The binder covers a mostly helical surface, edged by loops and mixing hydrophobic and charged side chains, on a DUF1652 domain-containing protein from Pseudomonas.

Target sequence: MFLSALELRNIVESSFLPKRCQCTLSPDLKMTVKVYSDGETDQLELLKTGIDANSLNGCREIKDLINELRSDMEHQANTQTLHPDRQAL

Starting design, a 64-residue minibinder with three helices: SEEEQIIKQFKILIKILQYKLDPEFTLEFLKEKLEKIEEKGSGEVAEKIKKIIKKAIKKLEKEN

The predicted pose of the binder on its target:
């Protein structure tokens, strides 16, 4: 049970719409995900590399990946916009 | 247009979910996406995506 590389990329990239997302998959099944801001600037909000796509063998694994990427994006956005007093997480 | 491309891409996603993954996962995925867009999404494209998701959820719940 598995998806093609194109189908997997479509699922990941579309999960972040309307934000632009670039998902690439290397021949050794390592995935890189880049998510950009949806404003006037193309600021990189998430860069995740080294994802083992070989382990994405079912619905649960795919859902877990998407949730992890979303959590990472929120965490990276908060730390990149750090203000000493901005700890309201 | 850019908006038409985003809408088309999202419709393709729904088809992939329906045909390659089970209906329960598809419903859960769509409901989570809707929740995230309602929390943080703004703008015309986000509103159109929400409408598409709501229609797809309603259709899947009727059929299953």
């Amino acid at each position: 049970m598995f998806l093609s590389a194109l189908e997997l990329r479509n699922i990941v990239e579309s999960s972040f719409l309307p934000k632009r997302c670039q998902c690439t998959l290397s021949p050794d099944l390592k995935m890189t995900v880049k998510v950009y801001s949806d404003g006037e600037t193309d600021q990189l909000e998430l860069l995740k590399t080294g994802i083992d796509a070989n382990s994405l063998n079912g619905c649960r694994e795919i859902k877990d990946l998407i949730n992890e990427l979303r959590s990472d994006m929120e965490h990276q956005a908060n730390t990149q916009t750090l203000h000493p007093d901005r700890q309201a997480l | 247009s850019e908006e038409e491309q985003i809408i088309k891409q999202f419709k393709i996603l729904i088809k992939i979910l329906q045909y390659k993954l089970d209906p329960e996962f598809t419903l859960e995925f769509l409901k989570e996406k809707l929740e995230k867009i309602e929390e943080k999404g703004s703008g015309e494209v986000a509103e159109k995506i929400k409408k598409i998701i709501k229609k797809a959820i309603k259709k899947l719940e009727k059929e299953n």

All structures and outcomes here are computed, not measured in an assay. Each round edits the template, meaning the best design so far, and is compared with it. Edited residues are always the binder's.

Round 1 makes Lys36Phe in helix 2, where the lysine only grazes target Arg70 and Glu74. For predicted binding, is the call keep, cut or indifferent?

Prediction: Keep; binding improves, and the edit joins the template. Phe36 packs against target Arg70 and Met73. The ring probably gains from lying along their nonpolar carbons, which the flexible lysine left unused.

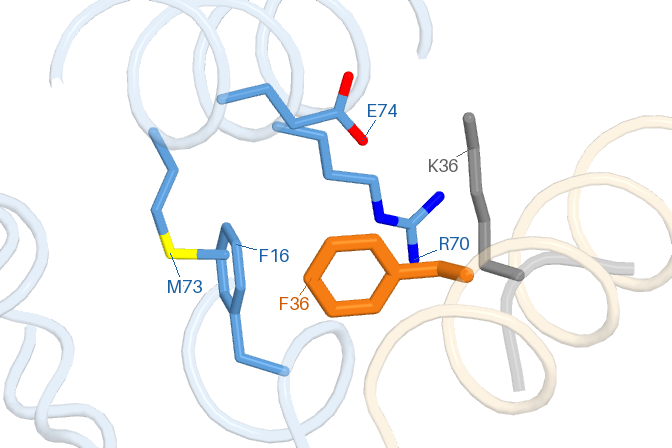
Lys36Phe beside target Phe16, Arg70, Met73 and Glu74, with the old side chain gray, the new one orange and the target's residues blue. Each close-up shows one of several predicted models, with close polar atoms joined by dashes; the discussion ignores those that don't recur across predictions.

Round 2 makes Phe25Glu in helix 2, replacing a ring that rests on target Cys59 and Arg60. What is this likely to do to binding?

Prediction: Enhance it greatly, so the edit is carried forward. Glu25 retains only the contact with target Cys59. An acid may suit the nearby target Arg60 and Lys63, but no salt bridge appears, and the contacts do not explain so large a gain.

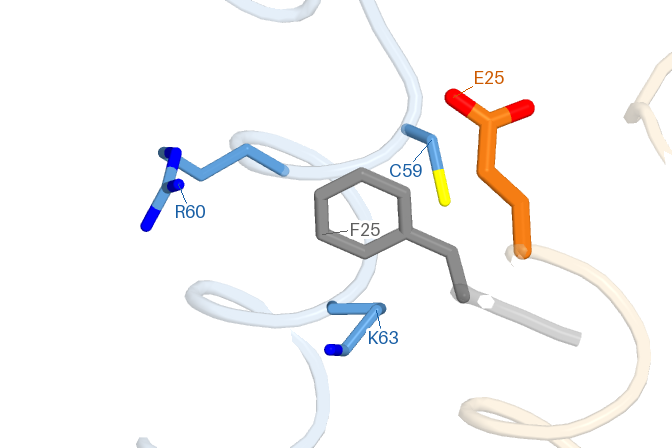
Phe25Glu with target Cys59, Arg60 and Lys63.

Round 3 makes Leu21Glu in the loop after helix 1, where the leucine lies against target Phe2 and Cys59. Should the variant bind better than the template, worse or the same?

Prediction: Far worse, and the edit is dropped. The variant cannot be placed reliably on the target. Pressing a carboxylate against these nonpolar neighbors would probably strip its water without offering a partner.

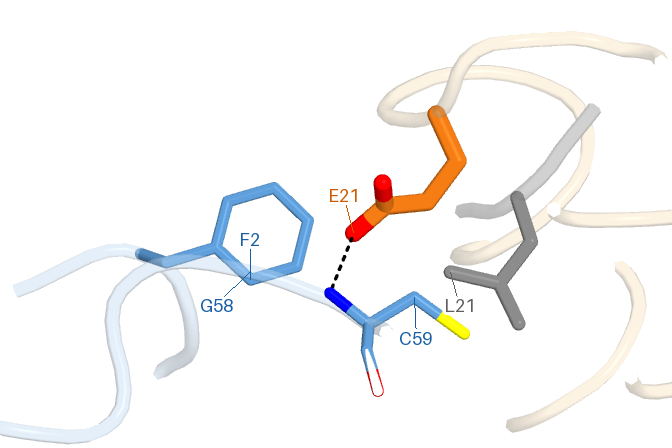
Leu21Glu near target Phe2, Gly58 and Cys59.

Round 4 pairs Lys33Thr with Val45Trp. Lys33, in helix 2, hydrogen-bonds to the backbone of target Ser15 and Leu17 and sits near the like charge of target Arg70. Val45, in helix 3, packs on target Pro18. Is the expected effect on affinity positive, negative or null?

Prediction: Strongly negative, so neither edit stays. Thr33 only brushes target Arg70 and Trp45 hardly meets target Pro18, although binder Phe36 gains contact with target Phe16. Threonine seems too short for the backbone bonds and tryptophan may be too bulky, but their effects cannot be separated.

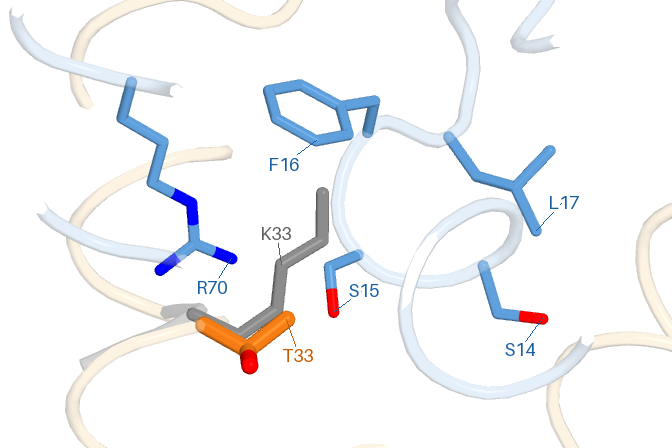
Lys33Thr with target Ser14, Ser15, Phe16, Leu17 and Arg70.

Round 5 makes Leu13Lys in helix 1, where the leucine sits on target Ile11 and Ser14. Is modelled binding gained or reduced?

Prediction: Sharply reduced, and the leucine stays. No dependable binding arrangement emerges, probably because lysine brings a charge into a close hydrophobic contact.

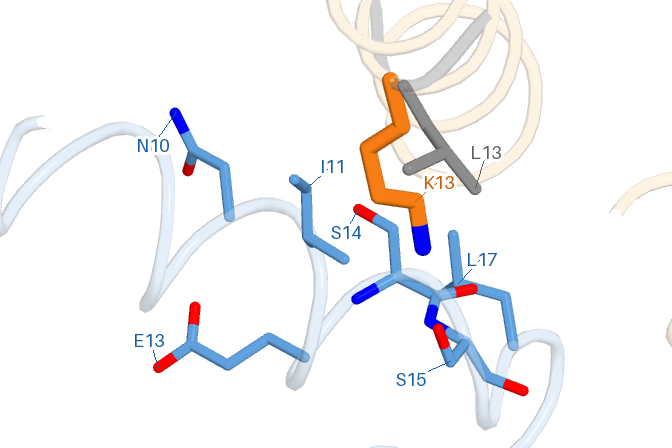
Leu13Lys overlaid on the template's pose, near target Ile11, Ser14 and Ser15.

Round 6 makes Lys40Asn in helix 2, where the lysine packs against target Glu74 and forms a salt bridge with it. Keep, cut or indifferent?

Prediction: Cut; binding worsens. Asn40 holds no lasting contact with the target. The shorter, neutral side chain gives up what is, in this template, the binder's salt bridge to that glutamate, a likely source of the loss.

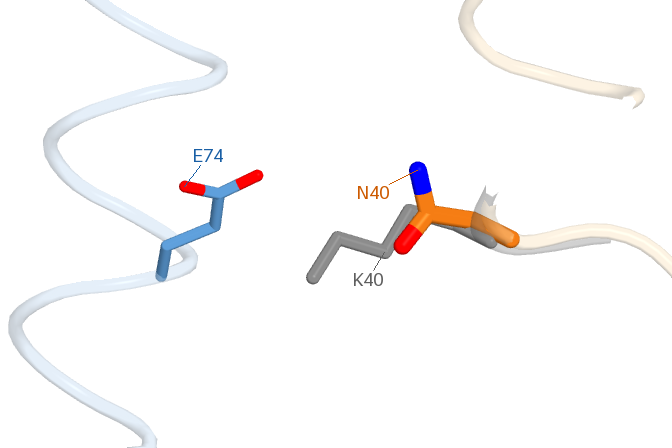
Lys40Asn with target Glu74.

Round 7 combines Lys20Phe and Phe29Tyr. Lys20, in helix 1, hydrogen-bonds to the backbone of target Phe2, packs on target Leu3 and Glu7, and forms a salt bridge with the latter. Phe29, in helix 2, nestles against target Ile11, Lys63 and Ile66. What is the pair likely to do to binding?

Prediction: Diminish it greatly, and both edits are discarded. The complex has no trustworthy pose. Phenylalanine cannot make the lysine's polar bonds, while tyrosine may force a hydroxyl into a nonpolar site; either could be responsible.

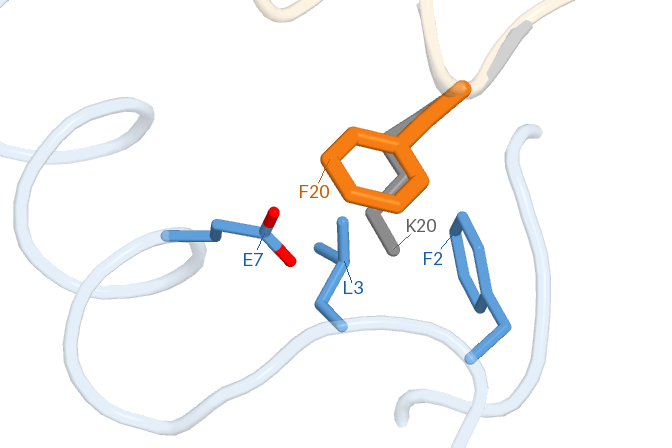
Lys20Phe overlaid on the template's pose, with target Phe2, Leu3 and Glu7.

Round 8 makes Ile49Phe in helix 3, where the isoleucine touches target Leu17 and Pro18. Is the variant expected to bind better, worse or the same?

Prediction: Much worse, so the template is unchanged. The binder's placement becomes uncertain. Both side chains are hydrophobic, which suggests a problem of shape: the ring may crowd the target loop or the binder's own helices.

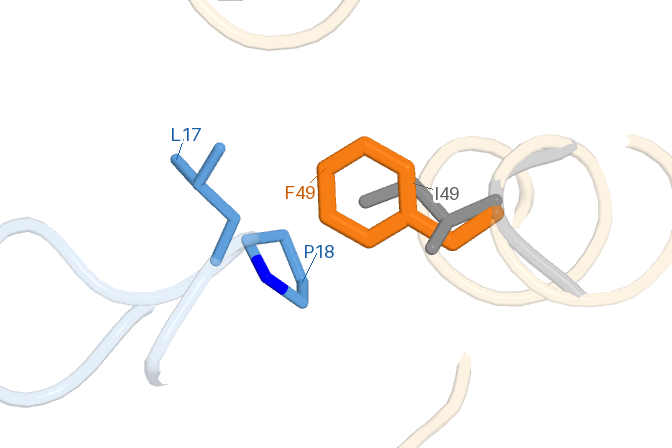
Ile49Phe overlaid on the template's pose, with target Leu17 and Pro18.

Round 9 brings together Ile16Leu and Glu39Arg. Ile16, in helix 1, packs on target Glu7, Asn10 and Ile11, while Glu39, in helix 2, lies near the like charge of target Glu74. Is the computed effect on affinity positive, negative or null?

Prediction: Positive, and both edits enter the template. Leu16 still meets target Glu7 and Ile11. Arg39 forms a salt bridge with target Glu74, which binder Phe36 now also touches. Turning repulsion into attraction is a plausible reason, though neither edit is tested alone.

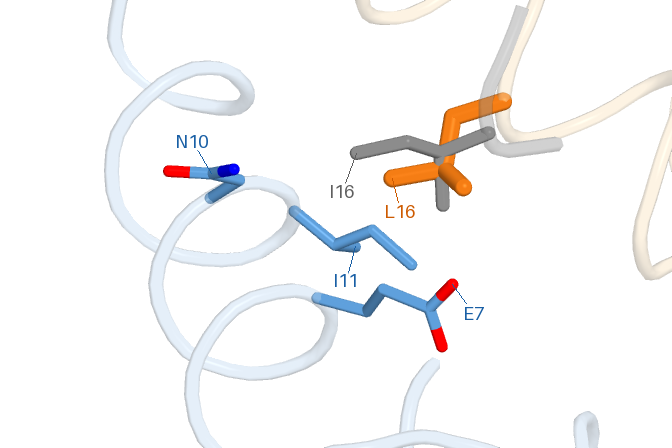
Ile16Leu with target Glu7, Asn10 and Ile11.

Round 10 makes Asn64Gln at the binder's C-terminus, which has no stable contact with the target. Is predicted binding gained or reduced?

Prediction: Neither; it is about the same, and the edit is not adopted. Gln64 also stays clear of the target, so its extra methylene presumably has nothing to act on.

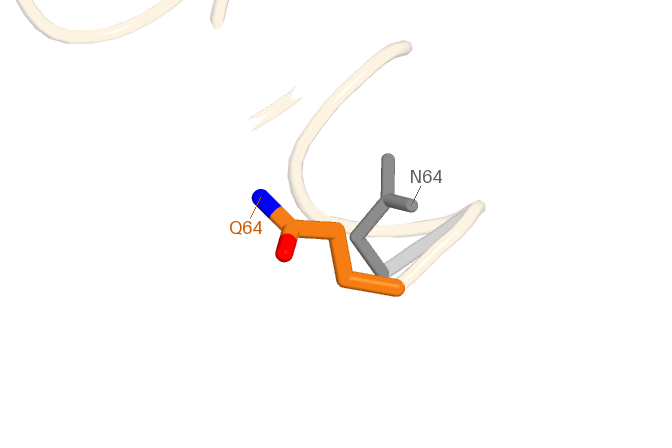
Asn64Gln, with no target residue close enough to draw.

Round 11 makes Glu28Asp and Phe29Val in helix 2. Glu28 forms a salt bridge with target Lys63, and Phe29 packs on target Ile11, Lys63 and Ile66. Keep, cut or indifferent?

Prediction: Cut; binding worsens severely, with no convincing pose. Aspartate has less reach, and valine would leave much of the ring's space empty. Both variants that alter Phe29 fare badly, but each carries another edit, so its importance remains an inference.

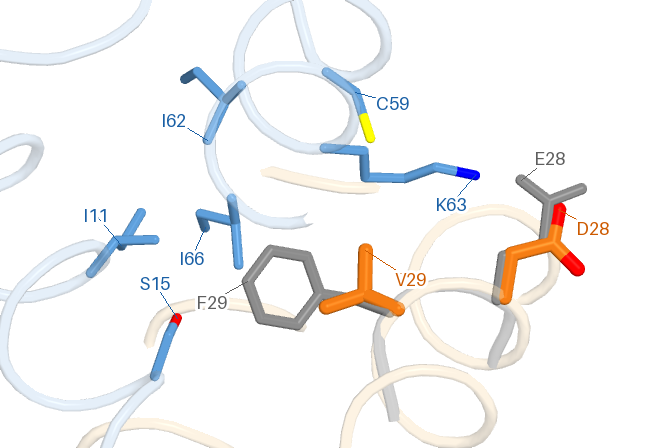
Phe29Val and Glu28Asp overlaid on the template's pose, near target Ile11, Lys63 and Ile66.

Round 12 makes Lys33Glu. The lysine, in helix 2, bonds to the backbone of target Ser15 and Leu17, packs on that serine and lies close to positively charged target Arg70. What is reversing its charge likely to do to binding?

Prediction: Diminish it, so the lysine remains. Glu33 forms a salt bridge with target Arg70 and still touches target Ser15, but the backbone bonds vanish. Binder Phe36 also trades target Glu74 for target Phe16. As round 4 also suggests, donating hydrogen bonds to this backbone seems to matter more than relieving the repulsion.

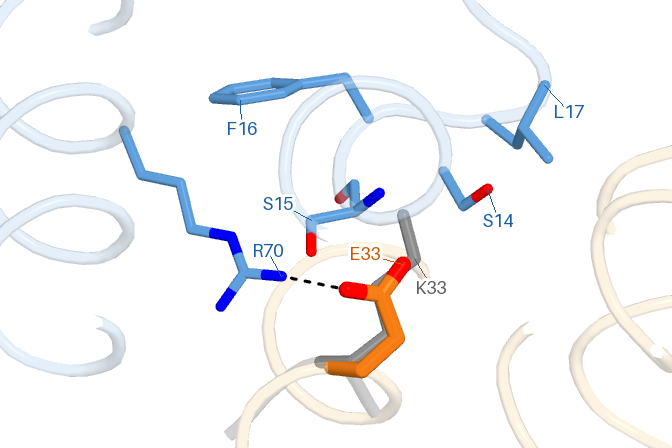
Lys33Glu with target Ser15, Leu17 and Arg70.

Round 13 makes Glu32Asp and Lys40Arg in helix 2. Glu32 has a salt bridge to target Lys63 and a hydrogen bond to target Asn67; Lys40 now simply packs on target Glu74. Should binding be better, worse or the same?

Prediction: About the same, and the template stands. Asp32 preserves both bonds and Arg40 adds a salt bridge to target Glu74, while binder Phe29 loses touch with target Lys63. Conserving both charges probably keeps the net change small.

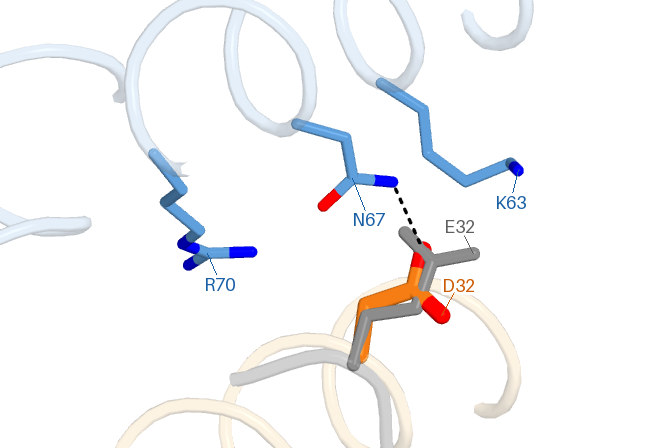
Glu32Asp with target Lys63, Asn67 and Arg70.

Round 14 pairs Gln9Arg with Lys40Asn. Gln9, in helix 1, hydrogen-bonds to target Ser14 and packs on target Leu17, and Lys40 rests on target Glu74. Is the expected effect on affinity positive, negative or null?

Prediction: Roughly null, so neither edit is retained. Arg9 exchanges the old contacts for a salt bridge with target Glu13. Asn40 now touches and hydrogen-bonds to target Glu74. Lys40Asn may cost less than in round 6 because binder Arg39 supplies the salt bridge, or Arg9 may offset a loss.

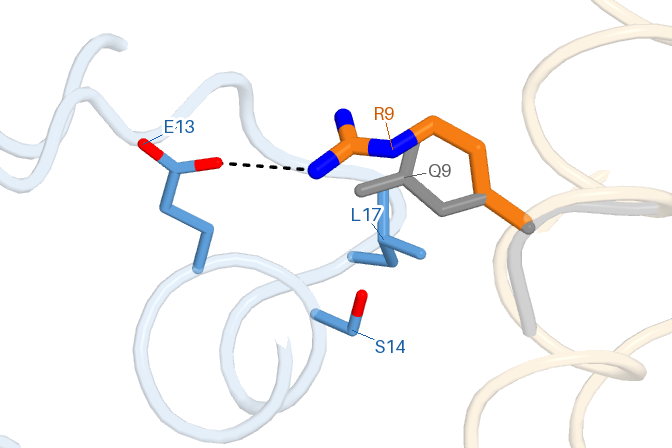
Gln9Arg with target Glu13, Ser14 and Leu17.

Round 15 combines Phe10Leu and Glu28Gln. Phe10, in helix 1, leans on target Leu17, and Glu28, in helix 2, pairs with target Lys63. Is modelled binding gained or reduced?

Prediction: Greatly reduced, and both edits are set aside. The variant finds no well-defined position on the target. A smaller hydrophobe could loosen the packing and a neutral amide cannot form a salt bridge, but the cost cannot be assigned to either.

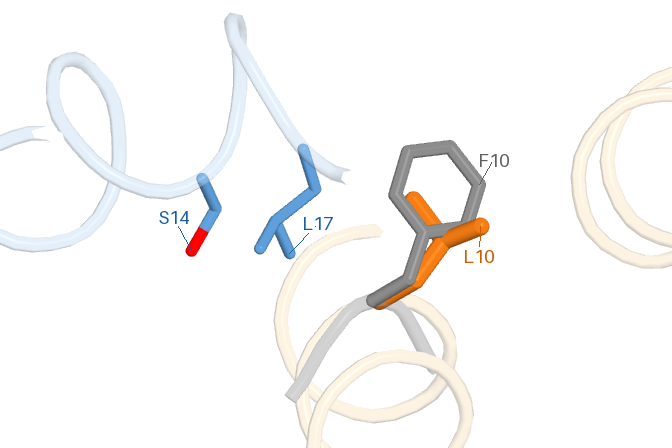
Phe10Leu overlaid on the template's pose, with target Ser14 and Leu17.

Round 16 makes Lys20Glu and Glu32Asp. Lys20, in helix 1, contacts target Leu3, the backbone of target Phe2 and the charge of target Glu7. Glu32, in helix 2, bonds to target Lys63 and Asn67. Keep, cut or indifferent?

Prediction: Cut; binding is far weaker and the pose unreliable. Glu20 would face a like charge and could not donate the backbone bond. It is the likelier cause, since Asp32 is tolerated in round 13, though it is not tested alone.

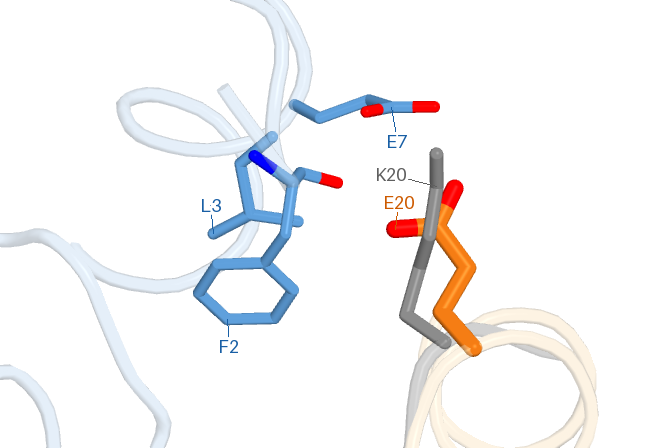
Lys20Glu overlaid on the template's pose, with target Phe2, Leu3 and Glu7.

The best design overall is the template from round 9, carrying Ile16Leu, Phe25Glu, Lys36Phe and Glu39Arg. It is predicted to bind far better than the start, with a confidently modelled interface.

Final sequence: SEEEQIIKQFKILIKLLQYKLDPEETLEFLKEKLEFIERKGSGEVAEKIKKIIKKAIKKLEKEN

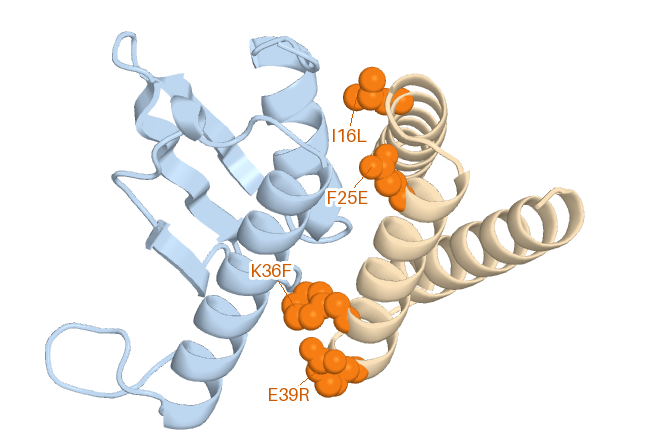
The whole final complex, with the target pale blue, the binder pale orange and the side chains that differ from the start as orange spheres.

The predictions favor a binder with closely fitted hydrophobic side chains: Leu13 on target Ile11, Leu21 on target Phe2 and Cys59, Ile49 on target Leu17 and Pro18, and Phe36 on target Arg70 and Met73. Paired edits also lend support to binder Phe10, Leu16, Phe29 and Val45.

Around these, they favor long hydrogen-bond donors, with binder Lys20 reaching target Glu7 and the Phe2 backbone, and binder Lys33 reaching the backbone of target Ser15 and Leu17. Target Glu74 appears to want a positive partner at binder position 39 or 40, and target Lys63 acids at binder positions 28 and 32. Glutamate is much preferred to phenylalanine at binder position 25.

The predictions argue against putting charges into the hydrophobic contacts at binder positions 13 and 21, placing a bulky ring at 49, or giving up the backbone bonds at 33 for a salt bridge.